# Mutating a minibinder against a DUF1877 family protein

The target is a DUF1877 family protein from Alphaproteobacteria.

Target sequence: MGMVMYLRRATIADIARLQADPRGVPDFVFDDAAPEQDLVEFDKAWQALHFMLTGEAYGMGHALGIIAEETPMQSSDGIGSLEYSIVPPERMVTFDAALKSLDDGSLAQRYDPAAMAAQDVYLADSFLNEGPEALEYILQGVPALRRFAASCADAGCGAIRVLA

Starting binder: SYSEKYSSLLEKTLEELTKIVNEYREYVEKLNGGNPEILEKLEELTEKHNKLVKKFREAGGKAPKKLRRRLLKIYFAFSYLQEDVLAAQ

In silico complex, binder last:
């Protein structure tokens, strides 16, 4: 099982279709015919970035809390099910606005791998051992995330979040 | 590392596909059970997976993001067929 988080831009119609047939989620999210800007991949930095944005490992009630999901849905009932969740369009609008008010320098100042380790954030011990080099890795996806959030908000789209 | 993780996933997926296809082929062919259409889909997915394994090896163990996505799509399609096979037993 992989521990990589993805966000895929999804219209209201996409969301309705996937709610009716969750087995369609992997084909939708991983569709290589879709524009690259409609997919954000956090690699293994997803929970560390979520922690820097929210101050919590899962902080799902937070305006910036769209990356990590504590209670994901399952694409099927079987052993190979994909964990996913839905970020509704209104949450993307809130996320975009909050992210725009948080500049890169202010975000970087939140880097605290000891605090991440205290909350069992994924790979926190590795980040703690690596020091400042890990920060660059954690933040490398932020420019794409800013563009993704603005695109979703402008289009009235939500997102499908998967852990794979 | 990243390359090692992909190699492990590719090899494990191939082992599971081969095992399930052989077991289900016996069920369909020798025991006159199951669904031949599911067997056909399992064989098709195995062939697609083998082609991706070959492309991964030809790229020197590097897994471009698009190749990783295609592997994940095949993995989940395989997982759903596996669920259908188990439910048919």
């Amino acid at each position: 099982m992989g521990m990589v988080m993805y966000l895929r831009r999804a219209t209201i119609a996409d969301i309705a279709r996937l709610q009716a047939d969750p087995r369609g989620v992997p084909d939708f999210v991983f569709d290589d015919a879709a524009p690259e800007q409609d997919l954000v991949e956090f690699d293994k930095a997803w929970q560390a970035l979520h922690f820097m944005l929210t101050g919590e490992a899962y902080g799902m009630g937070h305006a910036l809390g769209i990356i990590a999901e504590e209670t994901p849905m399952q694409s099927s009932d079987g052993i190979g099910s994909l964990e996913y969740s839905i970020v509704p369009p209104e949450r993307m609008v809130t996320f975009d606005a909050a992210l725009k008010s948080l500049d890169d320098g202010s975000l970087a100042q939140r880097y605290d791998p000891a605090a991440m380790a205290a909350q069992d954030v994924y790979l926190a011990d590795s980040f703690l051992n690596e020091g400042p080099e890990a920060l660059e890795y954690i933040l490398q996806g932020v420019p794409a995330l800013r563009r993704f959030a603005a695109s979703c908000a402008d289009a009235g789209c939500g997102a499908i979040r998967v852990l794979a | 590392s990243y390359s090692e993780k992909y190699s492990s996933l590719l090899e494990k997926t191939l082992e599971e596909l081969t095992k399930i296809v052989n077991e289900y082929r016996e069920y369909v062919e020798k025991l006159n059970g199951g669904n031949p259409e599911i067997l056909e889909k399992l064989e098709e997915l195995t062939e697609k997976h083998n082609k991706l394994v070959k492309k991964f090896r030809e790229a020197g163990g590097k897994a471009p993001k698009k190749l990783r996505r295609r592997l994940l799509k095949i993995y989940f399609a395989f997982s759903y067929l596996q669920e259908d096979v188990l439910a048919a037993q």

Nothing here is measured; all structures and effects on binding are a model's predictions.

## K65N+F76V

Problem: With K65N+F76V, would you expect a stronger or weaker binder?

Solution: Much weaker, by prediction. In the template (the best design so far), binder Lys65 rests against target Glu41, and binder Phe76 against target Pro26, Gly80 and Leu82. The mutant cannot be placed reliably. Valine may underfill the ring's space, but neither mutation is tested alone.

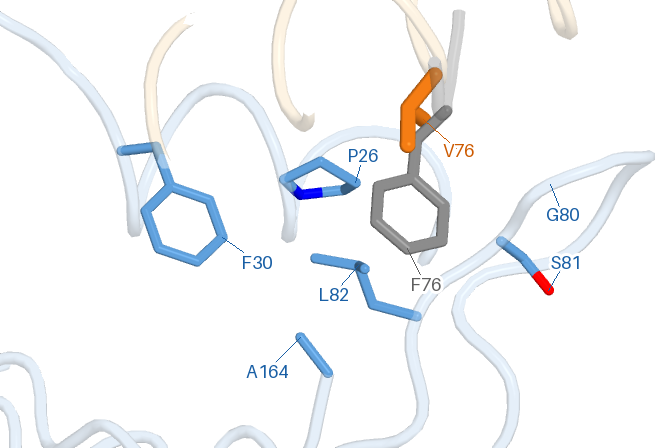
F76V near target Pro26, Gly80 and Leu82, with the old side chain gray, the new one orange and target residues blue. These views use one predicted model apiece and draw its polar contacts as dashes; only those that persist from model to model count as bonds in the text.

## D84L

Problem: Would D84L hurt how this binder sticks?

Solution: Yes, it's predicted to hurt badly. Binder Asp84, on the third helix, forms a salt bridge with target Arg23. Leucine has no charge to offer, which probably explains why no convincing complex emerges.

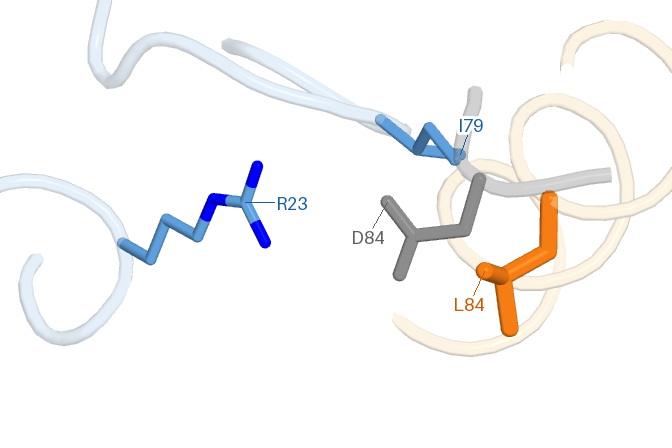
D84L beside target Arg23 and Ile79.

## F76Y

Problem: How does F76Y change affinity?

Solution: It is predicted to raise it. Binder Tyr76 keeps phenylalanine's packing against target Pro26, Gly80 and Leu82, while the binder shifts position. These contacts do not explain why an added hydroxyl helps. F76Y joins the template.

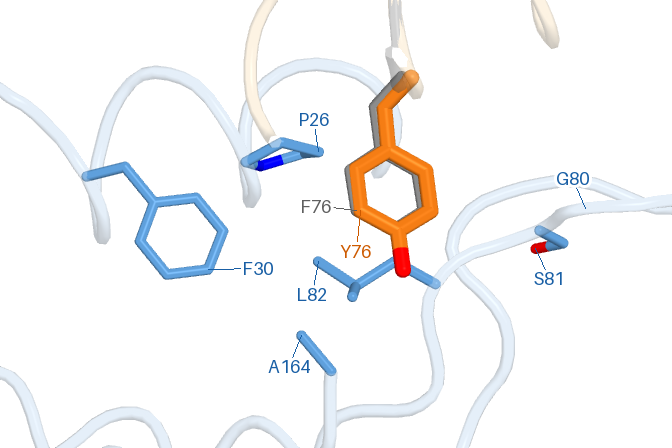
F76Y among target Pro26, Gly80 and Leu82.

## S79L

Problem: Does the S79L mutant hold on more tightly?

Solution: Seemingly not; its modelled grip stays similar. Either side chain lies against target Gly80, and the larger leucine finds no further partner. The template keeps Ser79.

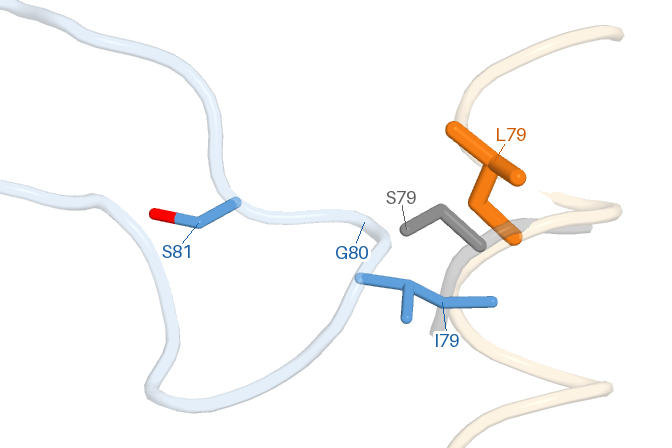
S79L beside target Ile79, Gly80 and Ser81.

## K5Y+D84E

Problem: Does K5Y+D84E reduce the binder's hold?

Solution: Yes, the predicted hold is greatly reduced, with no dependable placement. The template has salt bridges from binder Lys5, on the first helix, to target Glu130, and from binder Asp84 to target Arg23. Tyrosine removes one charge and glutamate extends the other, so either could be responsible.

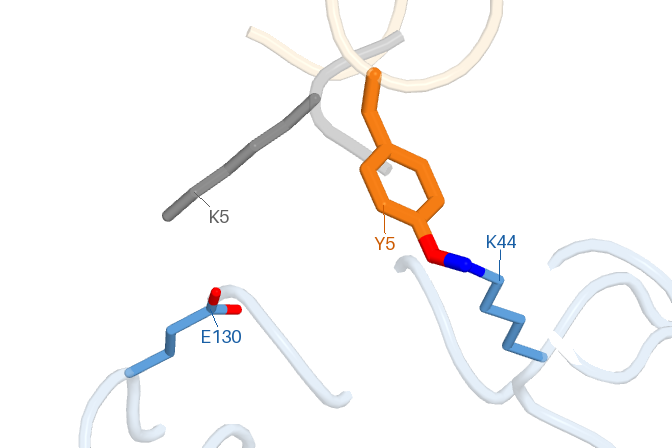
K5Y near target Lys44 and Glu130.

## Q82R+D84N

Problem: Would Q82R+D84N make a stronger or weaker binder?

Solution: Far weaker in the model, which finds no clear binding arrangement. Binder Gln82 only grazes target Ile79, whereas binder Asp84 pairs with target Arg23. Losing that negative charge is a plausible cause, though the new arginine may contribute.

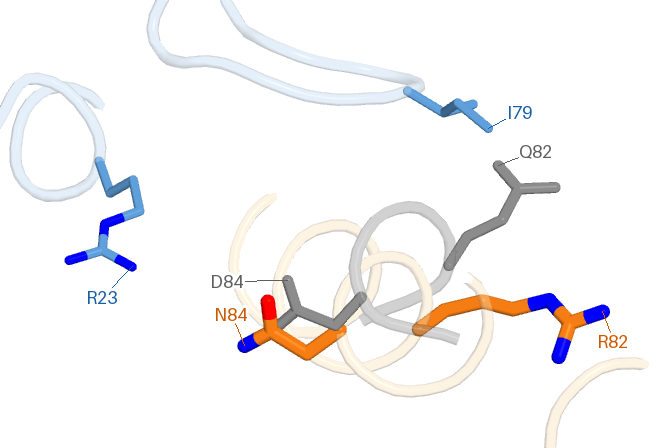
Q82R+D84N near target Arg23 and Ile79.

## Y80I

Problem: Would Y80I hurt binding?

Solution: Yes, it's predicted to hurt. Binder Tyr80 nestles against target Arg23, Pro26 and Ser76 and hydrogen-bonds to Ser75. Isoleucine makes only a backbone hydrogen bond with target Arg23. Binder Tyr75 gains contact with target Met1, apparently too little compensation.

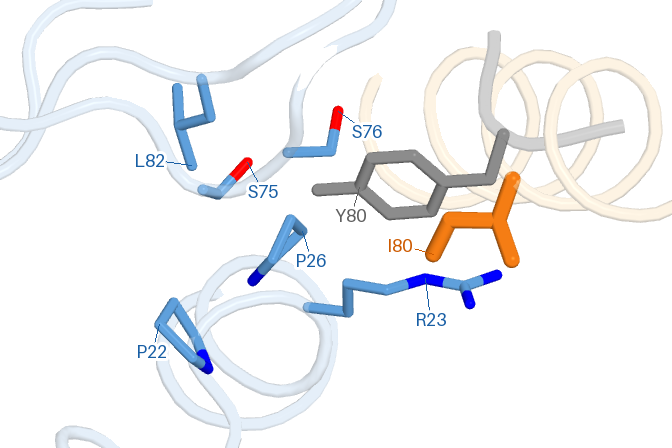
Y80I among target Arg23, Pro26, Ser75 and Ser76.

## R70H+E83D

Problem: How does R70H+E83D change affinity?

Solution: It probably raises it, according to the model. Binder His70 gives up arginine's salt bridge to target Asp32. Binder Asp83 stays against target Gly78 but trades glutamate's bonds to Arg23, Ser76 and Gly78 for a hydrogen bond to the target's Ile79 backbone. Elsewhere, binder Arg57 meets target Met1, and binder Arg68 loses its bond to target Tyr6. The contacts offer no clear explanation. Both mutations enter the template.

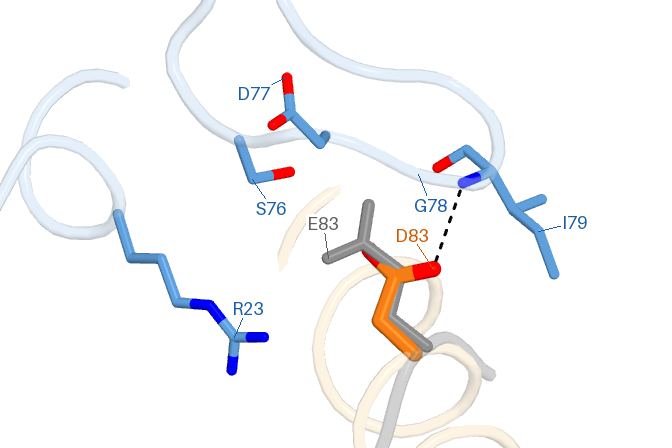
E83D near target Arg23, Ser76, Gly78 and Ile79.

## K65G+Y80Q

Problem: Does the K65G+Y80Q mutant hold on more tightly?

Solution: Seemingly not; its computed grip stays similar. Binder Gly65 hardly reaches target Glu41. Binder Gln80 loses tyrosine's bond to target Ser75, but touches target Arg23 and Gly80 and hydrogen-bonds to the Arg23 backbone. Binder Arg68 exchanges target Glu41 for Gly2, Val4 and Tyr6. Gains may offset losses, and the template stays.

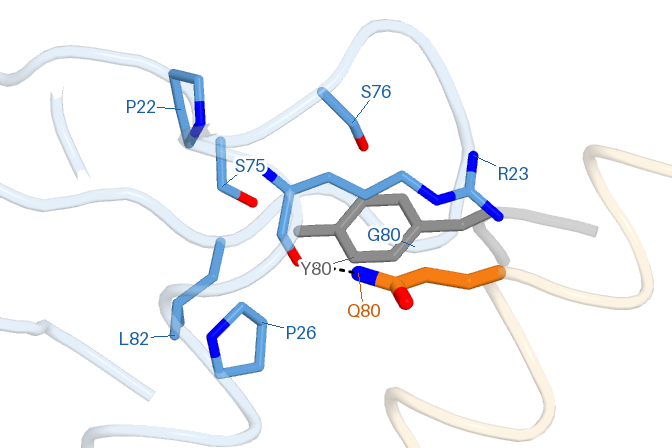
Y80Q among target Arg23, Pro26, Ser75 and Gly80.

## R69V+Y80N

Problem: Does R69V+Y80N reduce the binder's hold?

Solution: Yes, the predicted hold drops sharply, leaving the placement uncertain. Binder Arg69 lies across target Phe30 and Leu39 and pairs with Glu41. Valine lacks that length and charge, but the binder's Tyr80 ring also disappears, so the blame cannot be apportioned.

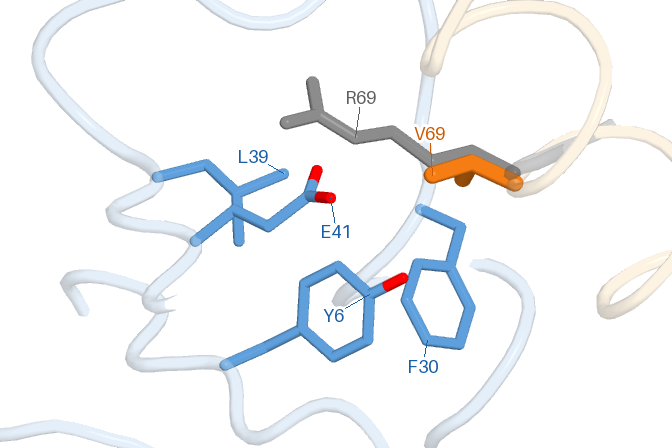
R69V overlaid on the template's pose, near target Phe30, Leu39 and Glu41.

## Y75R+D83G

Problem: With Y75R+D83G, would you expect a stronger or weaker binder?

Solution: Much weaker, as modelled. Binder Arg75 loses tyrosine's faint contact with target Gly80. Binder Gly83 gives up aspartate's packing on target Gly78 and its bond to Ile79. Glycine may also loosen the helix, though its effect is not isolated.

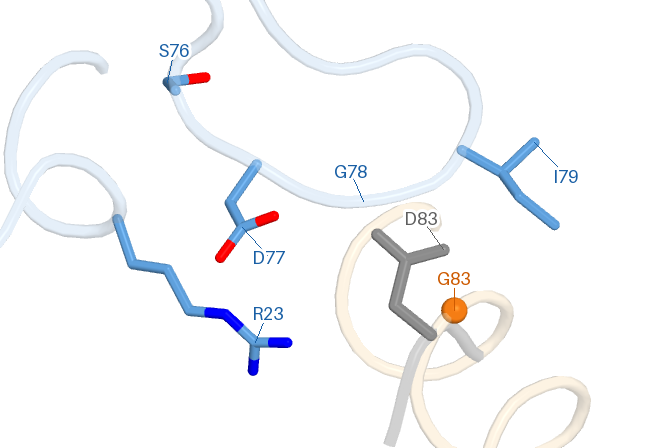
D83G near target Gly78 and Ile79.

## Y80N

Problem: Would Y80N alone hurt how this binder sticks?

Solution: Yes, it's predicted to hurt severely. Binder Asn80 touches target Arg23 and makes a backbone hydrogen bond with it, but loses target Pro26, Ser75 and Ser76. Since the longer glutamine is tolerated alongside K65G, reach may matter here.

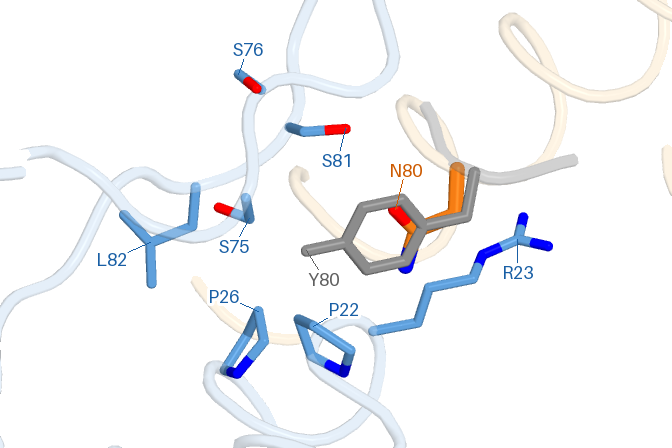
Y80N among target Arg23, Pro26, Ser75 and Ser76.

## D84W

Problem: How does D84W change affinity?

Solution: Predicted affinity falls steeply, and no trustworthy complex results. Bulky, neutral tryptophan cannot form the salt bridge to target Arg23. As with leucine, hydrophobic surface seems a poor substitute for charge.

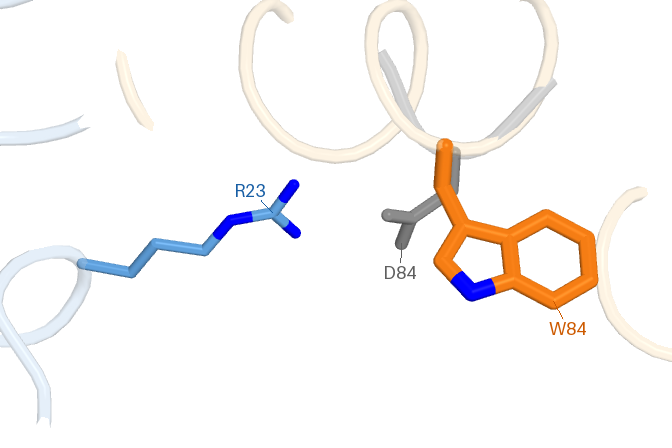
D84W overlaid on the template's pose, beside target Arg23.

## Y75R+Y80A

Problem: Does the Y75R+Y80A mutant hold on more tightly?

Solution: Seemingly not; its modelled grip loosens greatly, with no settled position. Binder Tyr75 only brushes target Gly80, so removing the well-packed ring of binder Tyr80 looks costlier. However, both mutants containing Y75R fare very poorly, so it may share the blame.

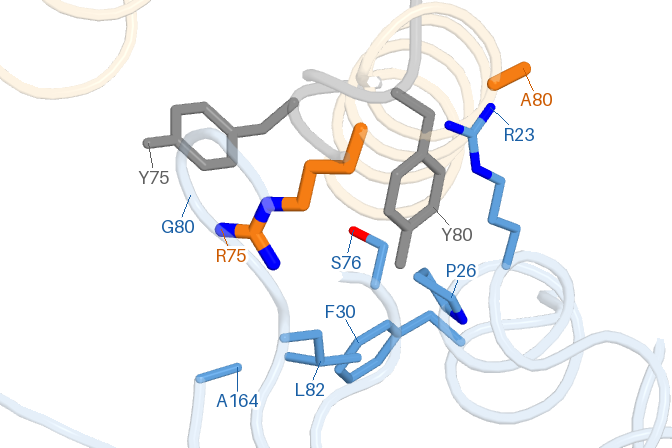
Y75R+Y80A overlaid on the template's pose, near target Arg23, Pro26 and Gly80.

## K66I+K73H

Problem: Does K66I+K73H reduce the binder's hold?

Solution: Yes, the computed hold is much reduced. Binder Ile66 loses lysine's contact with target Asp32. Binder His73 leaves target Phe30, touching Pro26 and hydrogen-bonding to Asp27. The binder shifts: its Arg68 loses target Glu41 and its Arg69 loses target Leu39. New contacts, including a salt bridge from binder Arg57 to target Glu83, apparently cannot compensate.

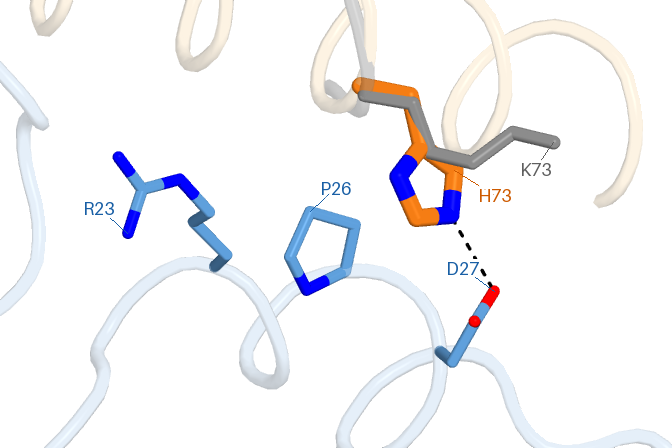
K73H near target Arg23, Pro26 and Asp27, with the template overlaid on the new pose.

## K65A+K73R

Problem: Would K65A+K73R make a stronger or weaker binder?

Solution: Neither; predicted binding is comparable. Binder Ala65 scarcely reaches target Glu41, while binder Arg73 keeps lysine's packing against target Asp27 and Phe30 and adds a salt bridge to Asp27. The effects may cancel or both be small. The template stays.

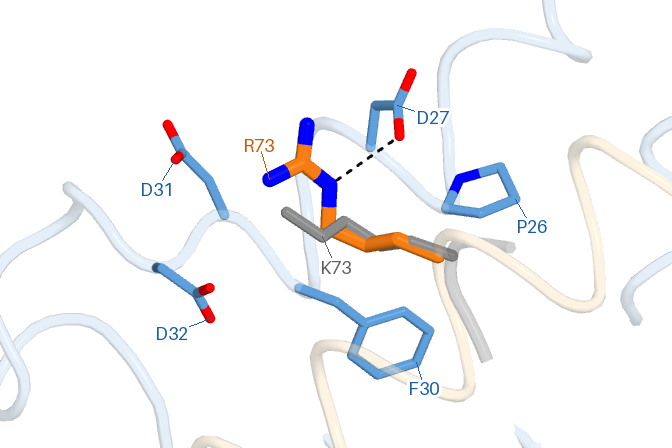
K73R beside target Asp27 and Phe30.

## G61D+D83E

Problem: Would G61D+D83E hurt binding?

Solution: No, it's actually predicted to help. Binder Asp61, in a loop, just reaches target Lys44, perhaps adding a mild attraction that glycine lacks. Binder Glu83 gives up the bond to target Ile79 but restores the salt bridge to target Arg23 and hydrogen bonds to Ser76 and the Gly78 backbone. Neither mutation earns sole credit, and both are kept.

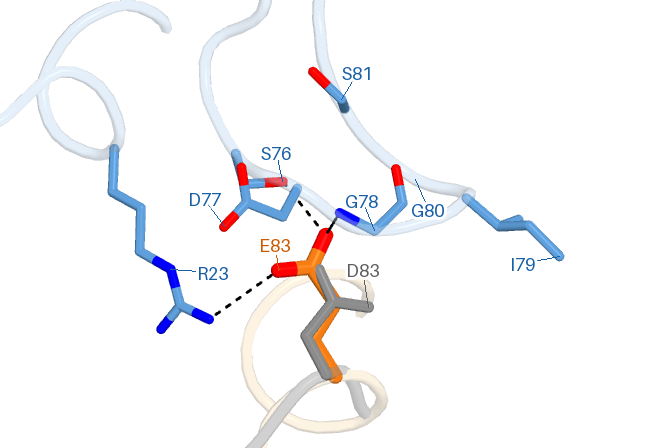
D83E near target Arg23, Ser76 and Gly78.

## R69Y+Y80Q

Problem: How does R69Y+Y80Q change affinity?

Solution: It is expected to lower it greatly, and the mutant has no reliable placement. In this template, binder Arg69 rests on target Tyr6, Phe30 and Leu39 and pairs with Glu36 and Glu41. Tyrosine cannot make those salt bridges. Y80Q is tolerated in another background, making R69Y the likelier, though unproven, cause.

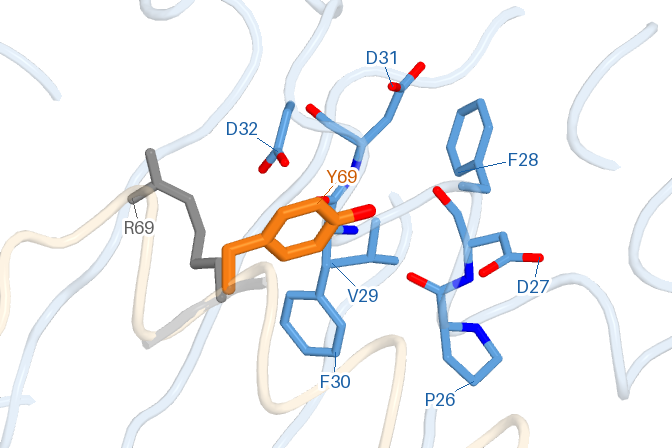
R69Y overlaid on the template's pose, near target Asp27, Phe30 and Asp32.

## What this target wants from a binder

The best design carries G61D+R70H+F76Y and is predicted to bind far better than the start.

Final binder: SYSEKYSSLLEKTLEELTKIVNEYREYVEKLNGGNPEILEKLEELTEKHNKLVKKFREAGDKAPKKLRRHLLKIYYAFSYLQEDVLAAQ

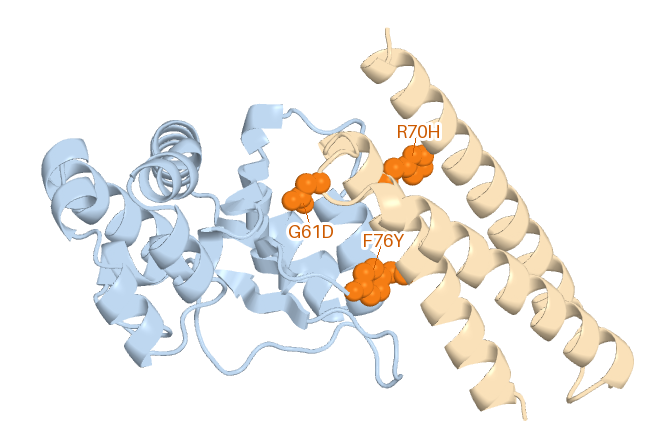
The final complex, with the target pale blue, the binder pale orange and side chains differing from the start as orange spheres.

The predictions favor an interface carried by the binder's third helix. At its center, they favor binder Tyr76 against target Pro26, Gly80 and Leu82, and binder Tyr80 spanning target Arg23, Pro26, Ser75 and Ser76. Binder Leu72, never varied, adds hydrophobic contact with target Tyr6, Phe30 and Ala164.

Complementary charges flank this center. Long, basic side chains appear to suit binder positions 69 and 73, where they lie against target Phe30 near acidic residues. Toward target Arg23, the predictions favor binder Asp84 and an acid at position 83. Binder positions 65 and 79 seem more forgiving.

The predictions argue against replacing binder Asp84 or putting isoleucine or asparagine at position 80. Less certainly, because these come only in paired mutations, they disfavor valine at 76, glycine at 83, histidine at 73, arginine at 75 and the loss of binder Arg69.